# Antibody variants against an M3 family oligoendopeptidase

The target was an M3 family oligoendopeptidase from the TACK group, possibly a single domain of it: MPEKITAEDRERVALLQLITNSKHEFNKLSITQLTRLQELIEKKDYSHDKKAQKSKMKLLGKINVRLYELEEGRHPMG

The starting antibody Fv, numbered sequentially along each chain, was: VH: QITLKESGPTLVKPTQTLTLTCTFSGFSLSKKGTFESWIRQPPGKALEWLASIFSKYYENYNPSLKSRLTVTKDTSKNQVVLTMTNMDPVDTATYYCARVEKGAFRYWGQGTLVTVSS VL: DIQMTQSPSSLSTSVGDRVTITCRASQDINKRLAWYQQKPGKAPKLLIYDATNLQSGVASRFSGSGSGTDFTFTISSLQPEDVATYFCQQHRSKHATFGQGTKLEIK

All structures and outcomes described here were computed predictions, untested by experiment.

## VH Y57L and VH K102I

VH Y57, in CDR-H2, lay against the target's helical M57, L60 and G61, while the backbone of VH K102, in CDR-H3, hydrogen-bonded to target R74. For the doubly swapped design, predicted binding deteriorated. It could not be placed reliably on the target, so the cause was unclear, and the starting design remained the incumbent.

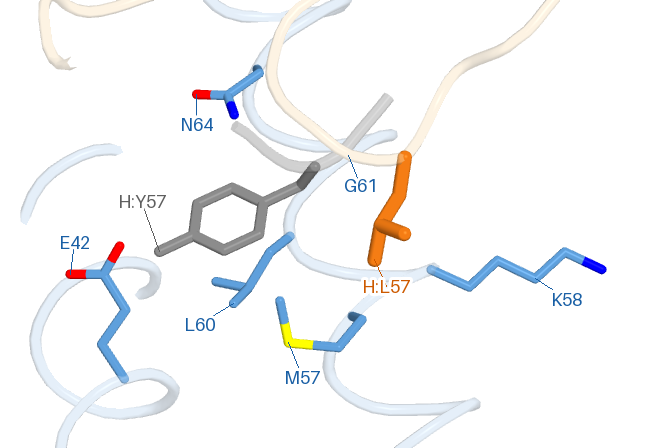
VH Y57L is shown with the old side chain gray, the new one orange, and target residues including M57, L60 and G61 blue. Here and below, any dashes link polar atoms that lie close in one sampled model; the text goes by what most predictions agree on, which may be fewer bonds.

## VH K32V and VH K102D

VH K32, in CDR-H1, only grazed target T35 and L67, and VH K102 made its backbone bond to target R74. The upshot of swapping both was weaker predicted binding. No dependable complex emerged, so the contacts offered no explanation.

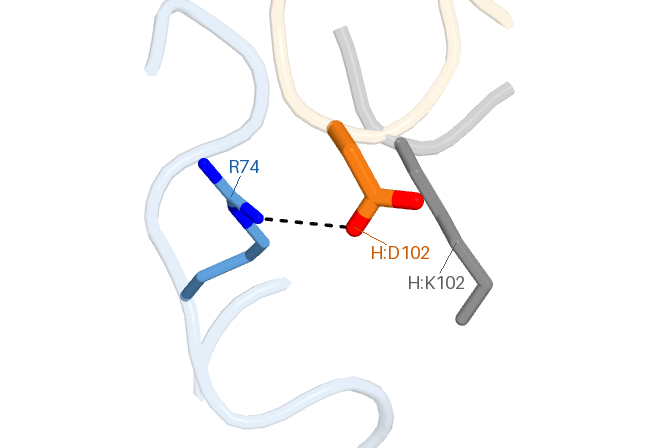
VH K102D is shown beside target R74.

## VH Y57H and VL S93I

VH Y57 covered target M57, L60 and G61, whereas VL S93, in CDR-L3, scarcely reached target M77. Built from the incumbent, this design was modelled as neither stronger nor weaker, and was not kept. Histidine retained only target M57, isoleucine stayed peripheral, and VH N60 lost target M77. A smaller aromatic ring was apparently tolerable at VH 57.

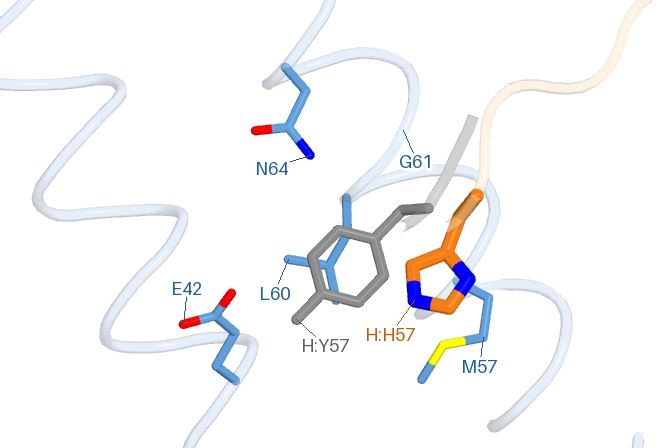
VH Y57H is shown with target M57, L60 and G61.

## VH Y58E

VH Y58, in CDR-H2, spanned the target's helical G61 and V65 and its loop residues H75 and M77. According to the prediction, the glutamate design bound worse than the incumbent. Its placement was uncertain, but a charged carboxylate was probably a poor substitute for a ring on this largely nonpolar patch.

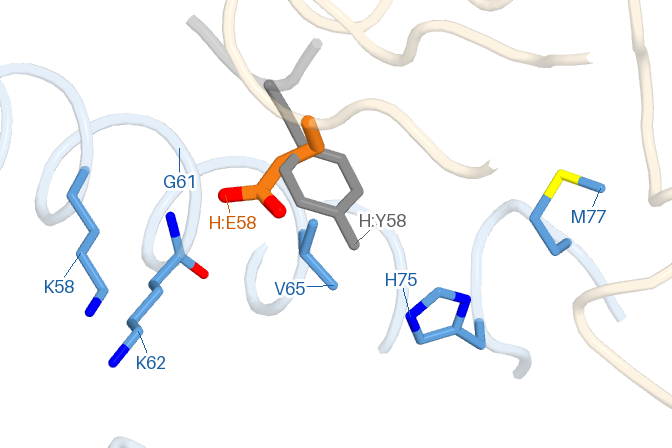
VH Y58E is shown with target G61, V65, H75 and M77.

## VH F54L

VH F54, in CDR-H2, rested on target N64, V65, Y68 and P76. With the swap to leucine, computed affinity rose sharply, and this design became the incumbent. Leucine gave up P76 but kept the helical contacts, while VH F35 gained packing against target Y68. The smaller hydrophobic side chain may have let its neighbours settle more closely around that tyrosine.

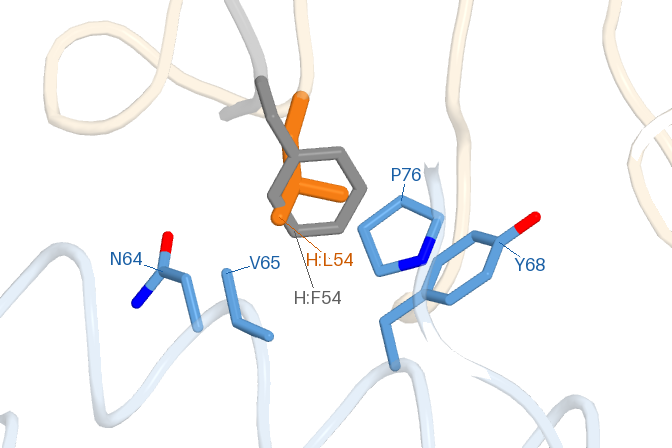
VH F54L is shown with target N64, V65, Y68 and P76.

## VH Y57L and VL D50Y

VH Y57 now hydrogen-bonded to target E42 and touched M57 and L60. VL D50, in CDR-L2, formed a salt bridge with target R74. For this pair of swaps, expected binding deteriorated greatly. No trustworthy arrangement was found. Each swap removed a polar interaction partner, but their costs could not be separated.

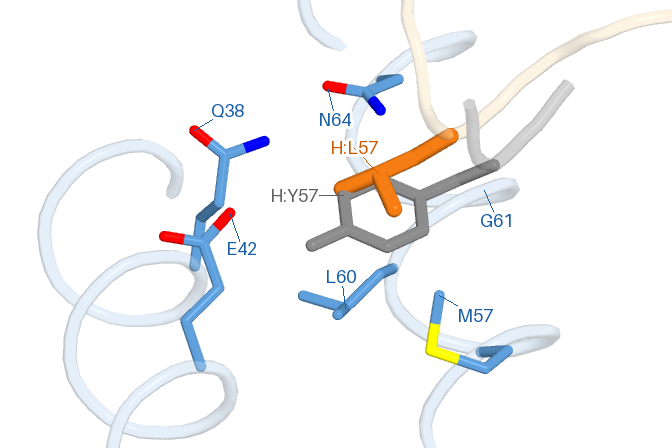
VH Y57L is shown with target E42, M57 and L60.

## VH Y57I

This swap altered only the tyrosine that met target E42, M57 and L60. The result was far weaker predicted binding, with no well-defined complex. Isoleucine is hydrophobic but has neither a flat ring nor a hydrogen-bonding side chain, which suggested that hydrophobicity alone was insufficient here.

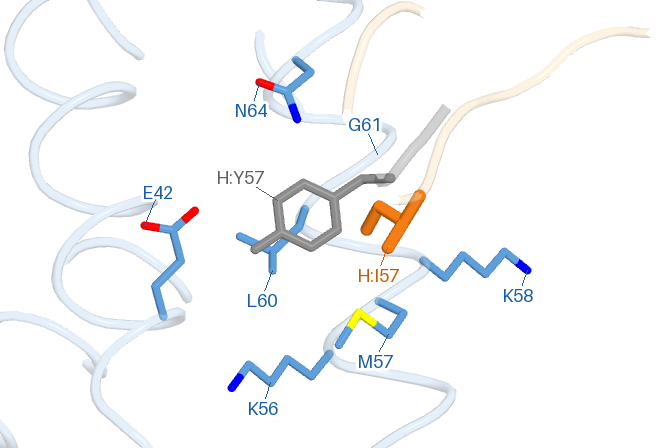
VH Y57I is shown with target E42, M57 and L60.

## VH G33F and VL S93T

VH G33, in CDR-H1, made glancing contact with target Y68 and E72, as VL S93 did with target M77. Derived from the incumbent, this design was the stronger predicted binder, and both swaps were carried forward. Phenylalanine lay across target N64, L67 and Y68, VH K32 reached target E71, and threonine stayed marginal. Filling the space beside the helix was a plausible reason, although neither swap was tested alone.

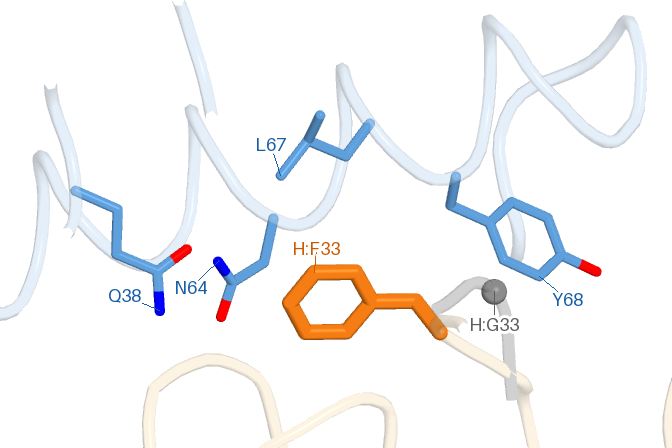
VH G33F is shown with target N64, L67 and Y68.

## VH F33R and VH L54A

VH F33 and VH L54 shared target N64 and Y68, and touched target L67 and V65 respectively. By prediction, this design bound far worse than the incumbent. Its contacts could not be assigned, but introducing a charge while shortening the leucine probably stripped hydrophobic cover from the helix.

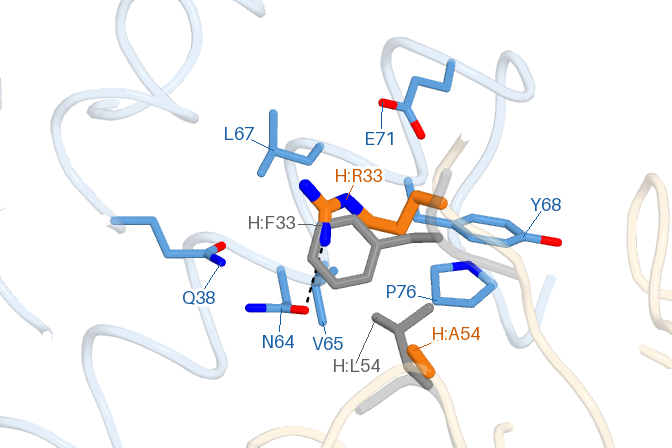
VH F33R and VH L54A are shown with target N64, V65, L67 and Y68.

## VH F33G and VL H91Y

VH F33 covered target N64, L67 and Y68, while VL H91, in CDR-L3, brushed target R74, M77 and G78. Through these swaps, modelled affinity fell. Glycine only skimmed target Y68 and E72, VH K32 lost target E71, and tyrosine engaged no more than histidine had. This again pointed to the value of a ring at VH 33, without isolating it.

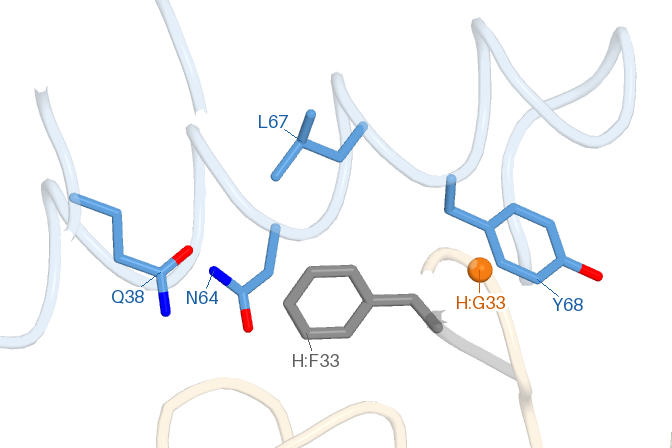
VH F33G is shown with target N64, L67 and Y68.

## VL R32W and VL D50Q

VL R32, in CDR-L1, touched target G78 and hydrogen-bonded to its backbone. It also sat near the like-charged target R74, the salt-bridge partner of VL D50. For this design, predicted binding declined. Both new side chains simply leaned on R74, so the lost polar bonds may have outweighed any relief of repulsion.

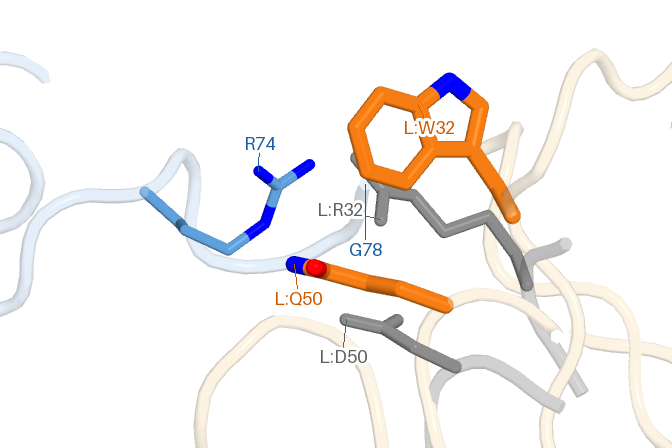
VL R32W and VL D50Q are shown with target R74 and G78.

## VH L54V and VH N60R

In CDR-H2, VH L54 contacted target N64, V65 and Y68, and VH N60 hardly met target M77. The computed verdict on the pair was weaker binding. Arginine gained packing on M77, but valine touched target P76 in place of the helix. Valine was perhaps too short for leucine's role, though the arginine could also have contributed.

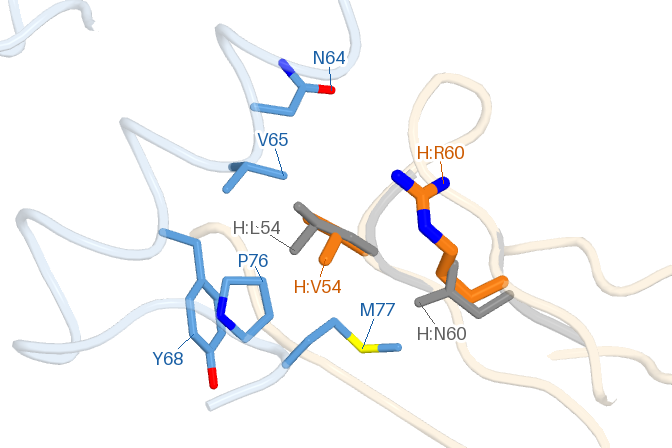
VH L54V and VH N60R are shown with target N64, V65, Y68, P76 and M77.

## VH F33H and VH Y57T

VH F33 lay on target N64, L67 and Y68, and VH Y57 engaged target E42, M57 and L60. Set against the incumbent, this design was much the weaker predicted binder. Both new residues kept their packing partners. Histidine added a backbone hydrogen bond to target E71, and threonine exchanged the E42 bond for bonds to target N64 and the G61 backbone. The contacts did not readily explain so large a drop, though it fitted a preference for a ring at VH 57.

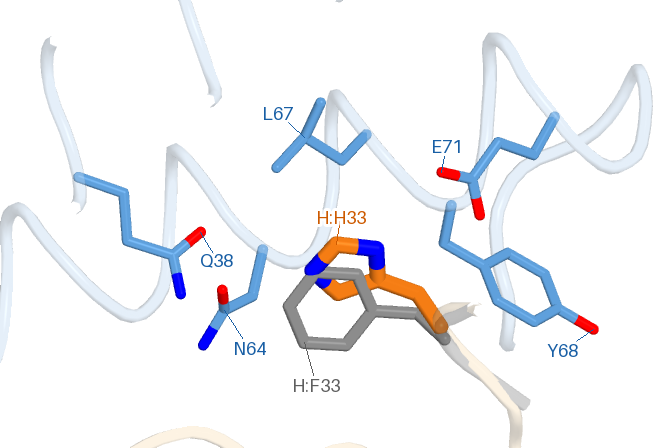
VH F33H is shown with target N64, L67, Y68 and E71.

## VL D50W and VL T93Y

VL D50 paired with target R74, and VL T93 lay at the fringe of target M77. According to the prediction, this design bound about as well as the incumbent, which was retained. Tryptophan packed against R74, tyrosine stayed peripheral, and VL H91 gained a hydrogen bond to the M77 backbone. VH K102 lost its R74 bond and VL K94 its M77 contact. The new interactions may have offset these losses and that of the salt bridge.

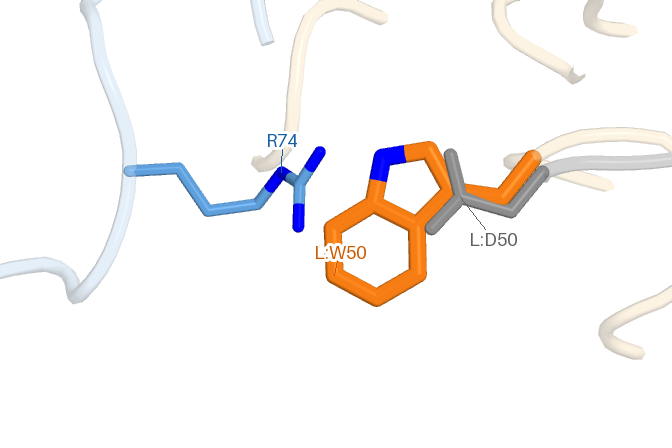
VL D50W is shown beside target R74.

## VH F33Y and VL H91D

VH F33 rested on target N64, L67 and Y68, while VL H91 lightly touched target R74, M77 and G78. With these swaps, predicted affinity rose, and both were kept. Tyrosine preserved the packing and added hydrogen bonds to target Q38 and N64. Aspartate formed a salt bridge with R74, packed against M77 and bonded backbone to backbone with G78.

Nearby, VH V100 and VH F105 replaced VH F35 and VL K94 against target M77, and VL R32 shifted its packing from target G78 to R74. Better polar complementarity at either site, or both, could have accounted for the gain.

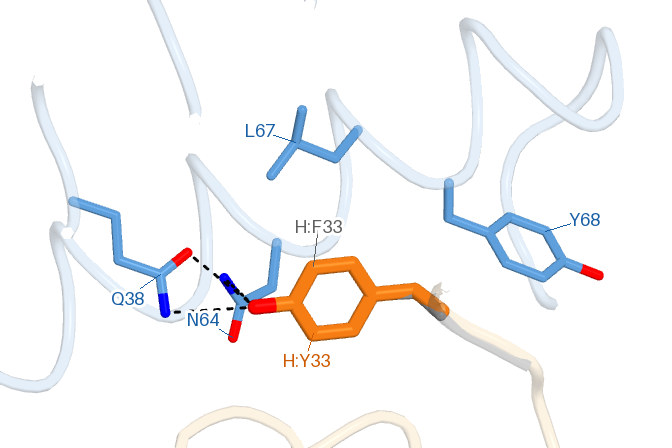
VH F33Y is shown with target Q38, N64, L67 and Y68.

## VH G33Y, VH F54L, VL H91D and VL S93T together

The best design overall carried these swaps and was predicted to bind far better than the start: VH: QITLKESGPTLVKPTQTLTLTCTFSGFSLSKKYTFESWIRQPPGKALEWLASILSKYYENYNPSLKSRLTVTKDTSKNQVVLTMTNMDPVDTATYYCARVEKGAFRYWGQGTLVTVSS VL: DIQMTQSPSSLSTSVGDRVTITCRASQDINKRLAWYQQKPGKAPKLLIYDATNLQSGVASRFSGSGSGTDFTFTISSLQPEDVATYFCQQDRTKHATFGQGTKLEIK

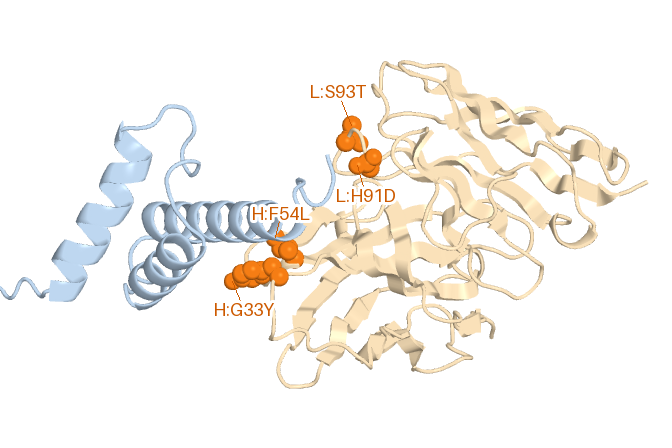
The whole complex is shown with the target pale blue, the binder pale orange, and side chains that differ from the start as orange spheres.

## What the target asked of a binder

On the target's helical surface, the predictions favored leucine at VH 54, against N64, V65 and Y68, and an aromatic residue at VH 33, where tyrosine also reached target Q38. They favored keeping tyrosine at VH 57, beside target E42, M57 and L60, and at VH 58, over target V65. The evidence was clearest at VH 54, 57 and 58, where swaps were made singly.

At the target's terminal loop, the favored design met R74 with aspartates at VL 50 and VL 91 and the backbone of VH K102. It held target G78 with VL R32 and surrounded target M77 with the nonpolar VH V100, VH F105 and VL A96. The VL 50 salt bridge appeared replaceable in one pairing, and VL 93 seemed permissive.

The predictions disfavored designs with a nonaromatic residue at VH 57, glutamate at VH 58, or phenylalanine at VH 54. Paired swaps also cautioned against shortening VH L54, replacing VH K102, putting glycine, arginine or histidine at VH 33, and removing VL R32 and VL D50 together.